# Designing a minibinder for a phage gp6-like head-tail connector protein

The target is the phage gp6-like head-tail connector protein from Bacillaceae.

Target sequence: MLEKLKNYLRVTWDDENEDLDQILKRGKDYLNEIAGVELDFEKDSLAIQLLLDFGRYVYNNSFELFEANFESQLLRLSLREGLKEHAENE

Starting binder: SEAEEEAERNANPEFMAKFDALLGRVVASGEKEPSDAALDELTRLLKAGVPGIPVSKARMFFKRLREAQ

All structures and outcomes here are computational predictions, not experimental measurements.

## 1. V26I, L39Q and A58L

The binder mutant V26I/L39Q/A58L ranks lower than the start, which remains the running best. Binder V26 originally rests against target L83, L39 lies among target R76, L79 and R80, and A58 only grazes the target. The mutant cannot be placed reliably. Polar glutamine may suit the greasy L79 and the arginines' hydrocarbon stems poorly, though any of the mutations could be responsible.

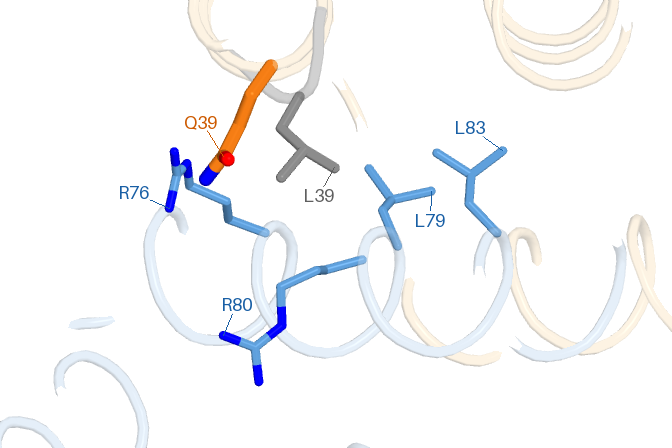
L39Q laid onto the earlier pose, with the old side chain gray, the new one orange, and target R76, L79, R80 and L83 blue. Here and below, any dashes link polar atoms that lie close in one sampled model; the description keeps to bonds found in a majority of the models.

## 2. F19I, V27M and F62I

Together, F19I, V27M and F62I are expected to hurt greatly. Both binder phenylalanines originally touch target L79, with F62 also covering target G82 and L83, while binder V27 meets target H86. The new contacts are uncertain, but shorter, branched isoleucines may fail to span the surface the rings cover.

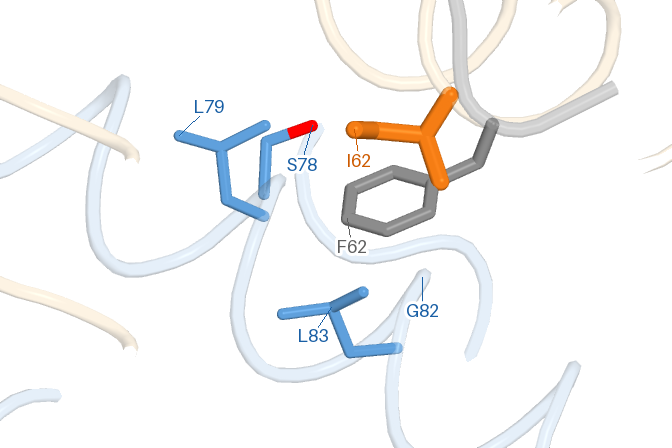
F62I beside target S78, L79, G82 and L83.

## 3. L23P, E31Q and R66P

With L23P, E31Q and R66P, the binder ranks lower. Its helical residues L23 and R66 originally lean on target L83 and H86, respectively, while its loop residue E31 skims target A87. No dependable binding arrangement emerges. Proline lacks the backbone hydrogen that helices use for bonding, so distortion of helices 2 and 4 is plausible.

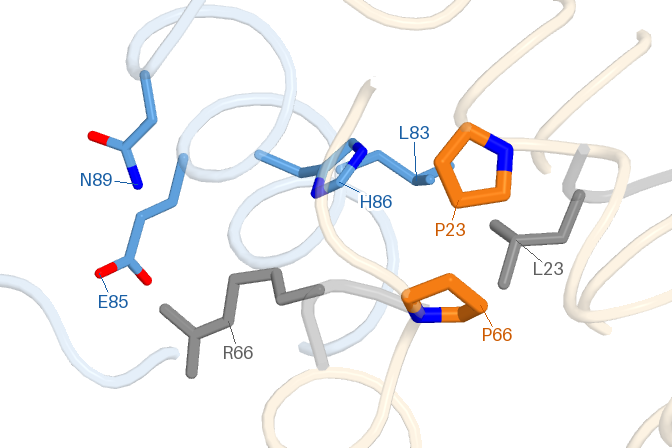
R66P and L23P near target L83, E85, H86 and N89.

## 4. S29T, P54L and F62R

The mutant S29T/P54L/F62R ranks far higher and becomes the running best. In binder helix 4, P54 has no lasting contact, whereas L54 nestles against target I34, L74 and L75. Binder R62 trades phenylalanine's packing for a hydrogen bond to the target A35 backbone and a salt bridge with target E85. Position 29 stays off the interface.

The binder also shifts: its L42 replaces L46 against target L79, and its K57 takes over from K47 in pairing with target E71. Both the hydrophobic patch and the polar links may contribute, but their effects are not separated.

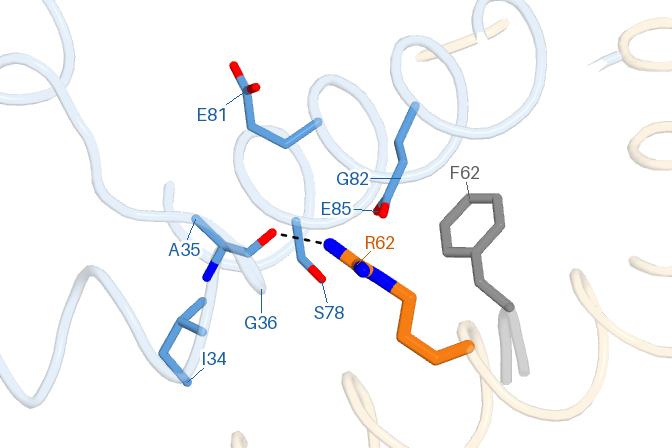
F62R, with the old binder laid onto the new pose, near target I34, A35, G82 and E85.

## 5. L23P, V27P and L65A

Combining L23P, V27P and L65A is expected to hurt severely. In the running best, binder V27 and L65 both meet target H86, L65 also covers target G82, and binder L23 brushes target L83. The mutant's placement is unreliable. Two prolines probably disrupt helix 2, and alanine offers little of leucine's reach.

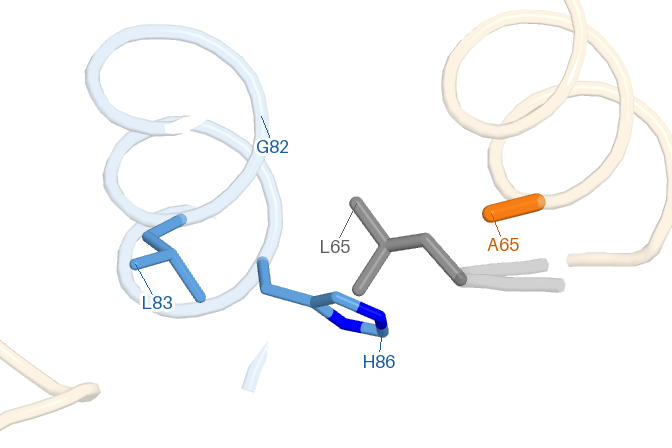
L65A beside target G82, L83 and H86.

## 6. A7E, N10G and T43I

The mutant carrying A7E, N10G and T43I ranks lower. In helix 3, isoleucine extends threonine's contact with target S72 to L75 and R76, but binder F19 and L42 lose target L79. Positions 7 and 10 make no stable target contact. Flexible glycine may loosen helix 1, so the loss cannot be assigned to T43I.

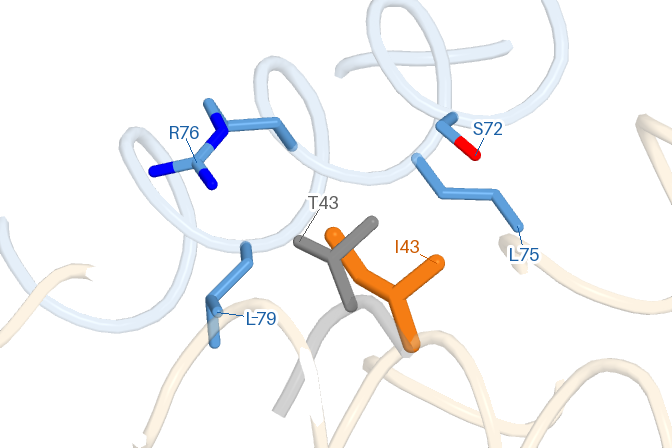
T43I beside target S72, L75, R76 and L79.

## 7. K32E and E33I

The loop mutations K32E and E33I are expected to hurt. Binder K32 lies against target E88, a contact glutamate does not keep, while binder position 33 stays out of contact. Charge repulsion or an exposed isoleucine might outweigh the contacts gained elsewhere with target R76 and S78.

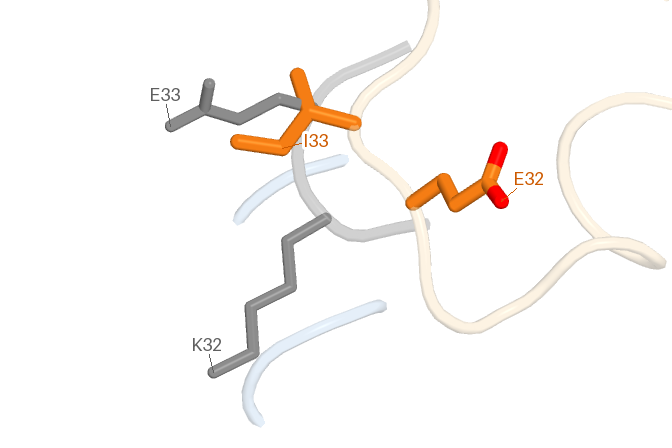
K32E and E33I, with the old binder laid onto the new pose and no target residue near enough to draw.

## 8. G49A, L54P and R62L

G49A, L54P and R62L together rank lower. Proline gives up the patch at target I34, L74 and L75, and binder L62 touches target L79 in place of arginine's polar links. Position 49 remains off the interface. The binder shifts and recovers some starting contacts, supporting a role for position 54, position 62 or both in setting the pose.

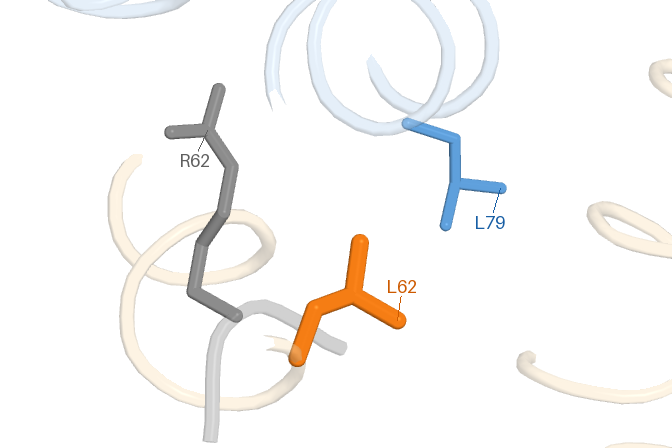
R62L near target L79, with the old binder laid onto the new pose.

## 9. A58T, R59H and R62L

The helix 4 mutations A58T, R59H and R62L are expected to hurt considerably. Binder T58, like alanine, scarcely reaches the target. H59 gains packing and a backbone hydrogen bond at target I34, but the arginines' salt bridges to target E33 and E85 disappear. Binder L54 also loses target I34 and L74. Poorer charge pairing and packing could both matter.

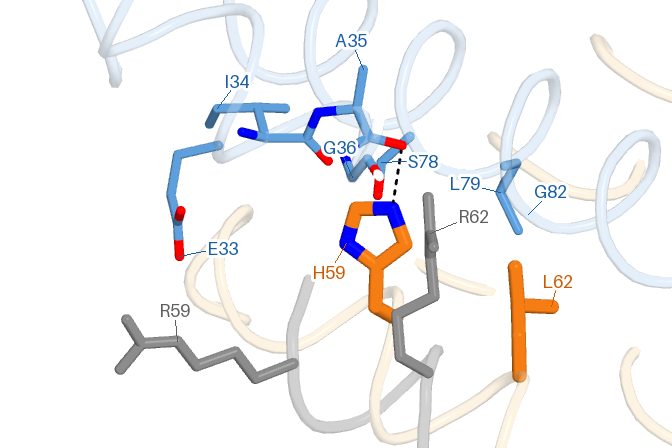
R62L and R59H near target E33, I34, A35 and L79.

## 10. F19E and R62E

With F19E and R62E, the design ranks far lower. Its contacts cannot be modelled with confidence, but the earlier ones suggest two problems. A charge replaces the ring against hydrophobic target L79, and an acid replaces the positive partner of target E85.

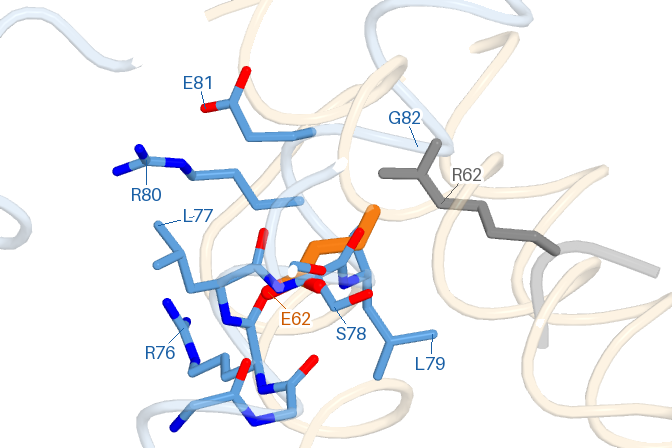
R62E laid onto the earlier pose, near target I34, S78, L79 and E81.

## 11. P34W and L54W

Introducing P34W and L54W is expected to hurt greatly. Binder loop residue P34 sits on target L83, and binder L54 fits against target I34, L74 and L75. Tryptophan may be too bulky for either site, although no trustworthy pose is available to show this.

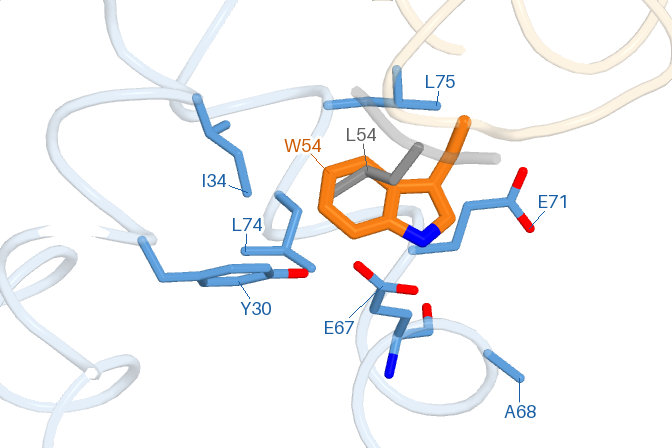
L54W near target Y30, I34, E71, L74 and L75.

## 12. V27Q, L39Y and F61L

The mutant V27Q/L39Y/F61L ranks far lower. Each mutation alters a packing residue: V27 meets target H86, L39 meets target R76 and L79, and F61 spans target S78, L79 and G82. The new arrangement is unresolved. Crowding at 39, lost coverage at 61 and added polarity at 27 are all possible causes.

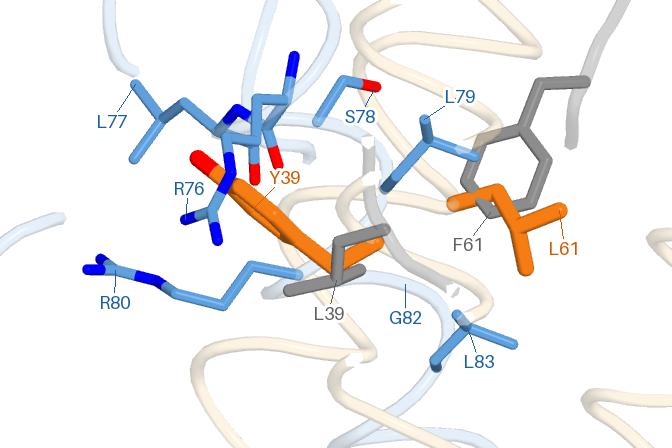
L39Y and F61L laid onto the earlier pose, near target R76, S78, L79 and G82.

## 13. E31L and L42F

E31L paired with L42F is expected to hurt substantially. Binder E31 is peripheral, whereas L42 presses on target L79 from helix 3. The mutant finds no convincing placement, perhaps because a rigid ring overfills leucine's space or because the loop gains an exposed hydrophobic group.

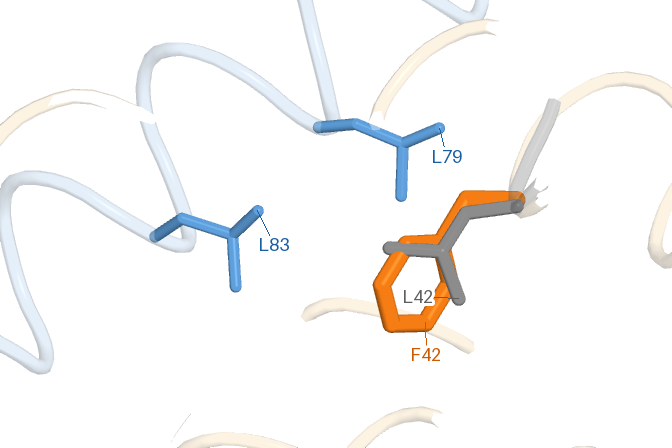
L42F beside target L79 and L83.

## 14. F19W, L39M and A58Y

The combination F19W/L39M/A58Y ranks far lower. Binder W19 only grazes target L79, where phenylalanine sits snugly. Yet M39 keeps leucine's partners and adds target R80, and binder Y58 reaches target I34 and S78 more fully than alanine. These contacts do not readily explain so large a drop.

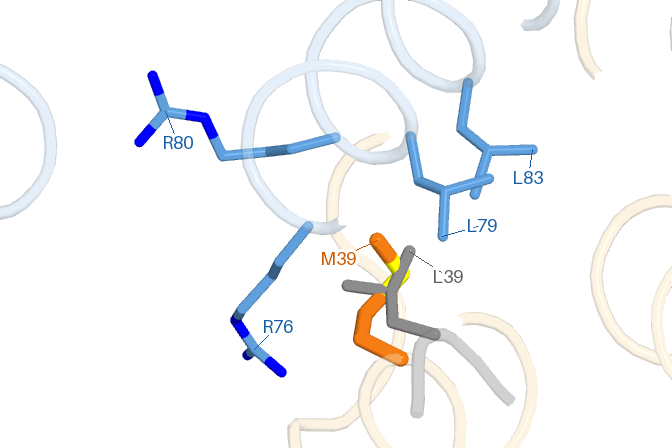
L39M among target R76, L79, R80 and L83.

## 15. F15V and A58I

F15V and A58I are expected to help greatly, and both enter the running best. Binder I58 rests against target I34 and S78, which alanine hardly reaches. Binder R62 moves its backbone hydrogen bonding from target A35 to E33 and I34.

Isoleucine plausibly fills a gap. Tyrosine reaches the same partners in mutant 14, so shape may matter as well as contact. F15V makes no lasting target contact but could contribute through the binder's fold.

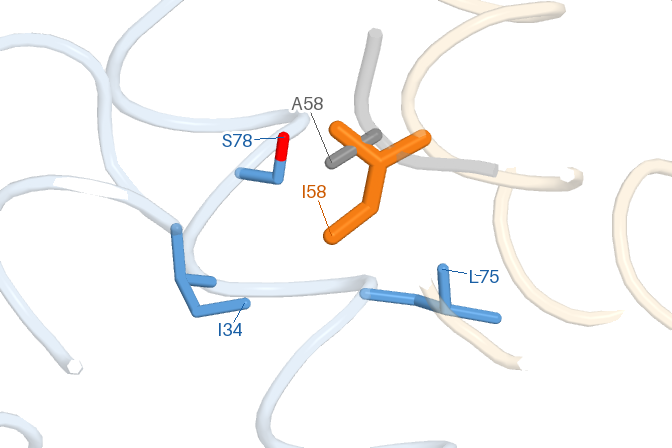
A58I beside target I34, L75 and S78.

## 16. G30N, I58L and F61Y

Adding G30N, I58L and F61Y gives a design that ranks lower. Binder N30 reaches target E90, and binder Y61 bonds to the target S78 backbone while losing target G82. Leucine at 58 meets target L75 instead of I34 and S78, and binder R62 loses its bond to target E33. Isoleucine's branching close to the backbone may fit this site better.

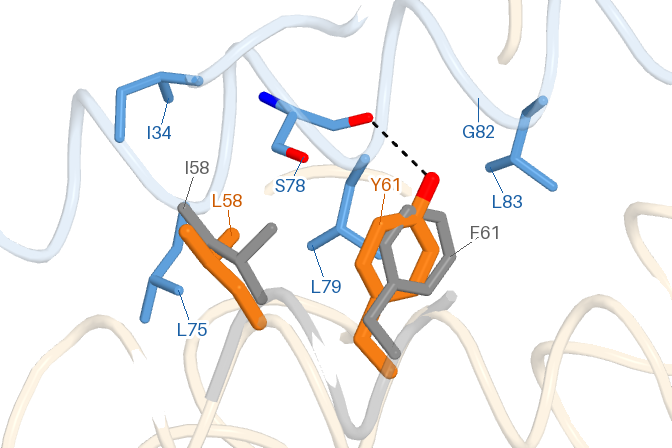
F61Y and I58L near target I34, L75, S78, L79 and G82.

## 17. A7D, K32E and T43I

The mutant A7D/K32E/T43I ranks higher and becomes the running best. Binder I43 again adds target L75 and R76 to threonine's contact with S72. Binder D7 is off the interface, E32 sits near the like-charged target E88, and binder F19 and F61 lose target L79 and S78, respectively.

Broader packing at 43 is a plausible benefit. However, T43I and K32E each appear in an earlier, lower-ranking mutant, so the accompanying mutations seem to matter.

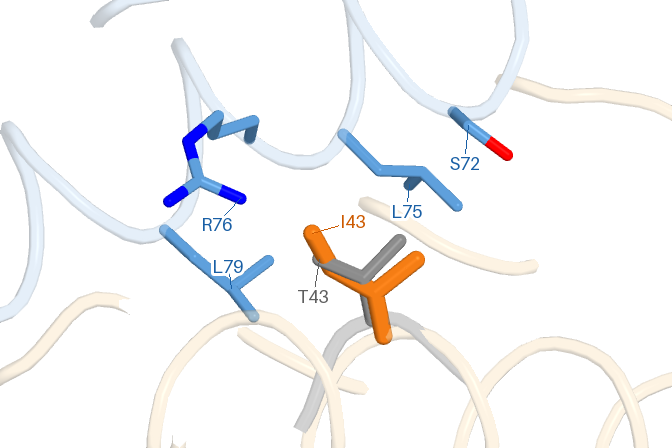
T43I near target S72, L75, R76 and L79.

## 18. G30N, D36E and K47T

G30N, D36E and K47T leave the ranking about the same and are not carried forward. Binder N30 gains a hydrogen bond to target E90, and E36 preserves the salt bridge with target R76. The shorter T47 loses lysine's hydrogen bond to target S72 and most of its contact with target L75. Gain and loss may cancel.

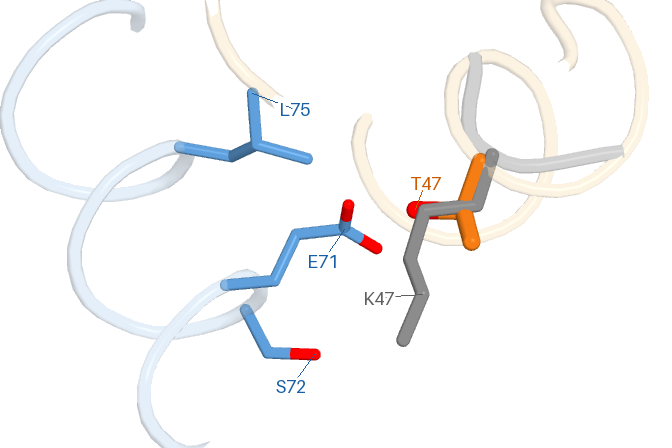
K47T beside target E71, S72 and L75.

## The resulting design

Mutant 17 is the overall best and ranks far higher than the start. It carries A7D, F15V, S29T, K32E, T43I, P54L, A58I and F62R.

Final binder: SEAEEEDERNANPEVMAKFDALLGRVVATGEEEPSDAALDELIRLLKAGVPGILVSKIRMFRKRLREAQ

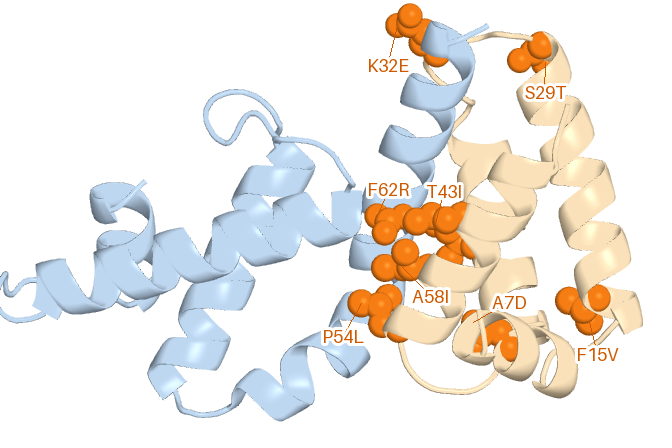
The final complex, with the target pale blue, the binder pale orange and side chains that differ from the start as orange spheres.

## What this target wants from a binder

The predictions favor medium-sized hydrophobic side chains at the center of the interface. On binder helix 4, L54 covers target L74 and L75, and I58 meets target I34 and S78. On helix 3, L39 and L42 share target L79, while I43 spans target S72, L75 and R76. Binder F61, L65, V26, V27 and P34 extend this surface toward target G82, L83 and H86.

Around it, the favored design has charged residues: binder D36 and D40 for target R76, K57 for target E71, K47 for target S72, and R62 for the target backbone at E33 and I34.

The predictions disfavor mutants with helical prolines, aromatic rings at binder positions 39, 42, 54 or 58, polar replacements facing target L79, or leucine or glutamate in place of binder R62. Because every mutant combines mutations, these preferences are inferences, and added contacts alone do not ensure better predicted binding.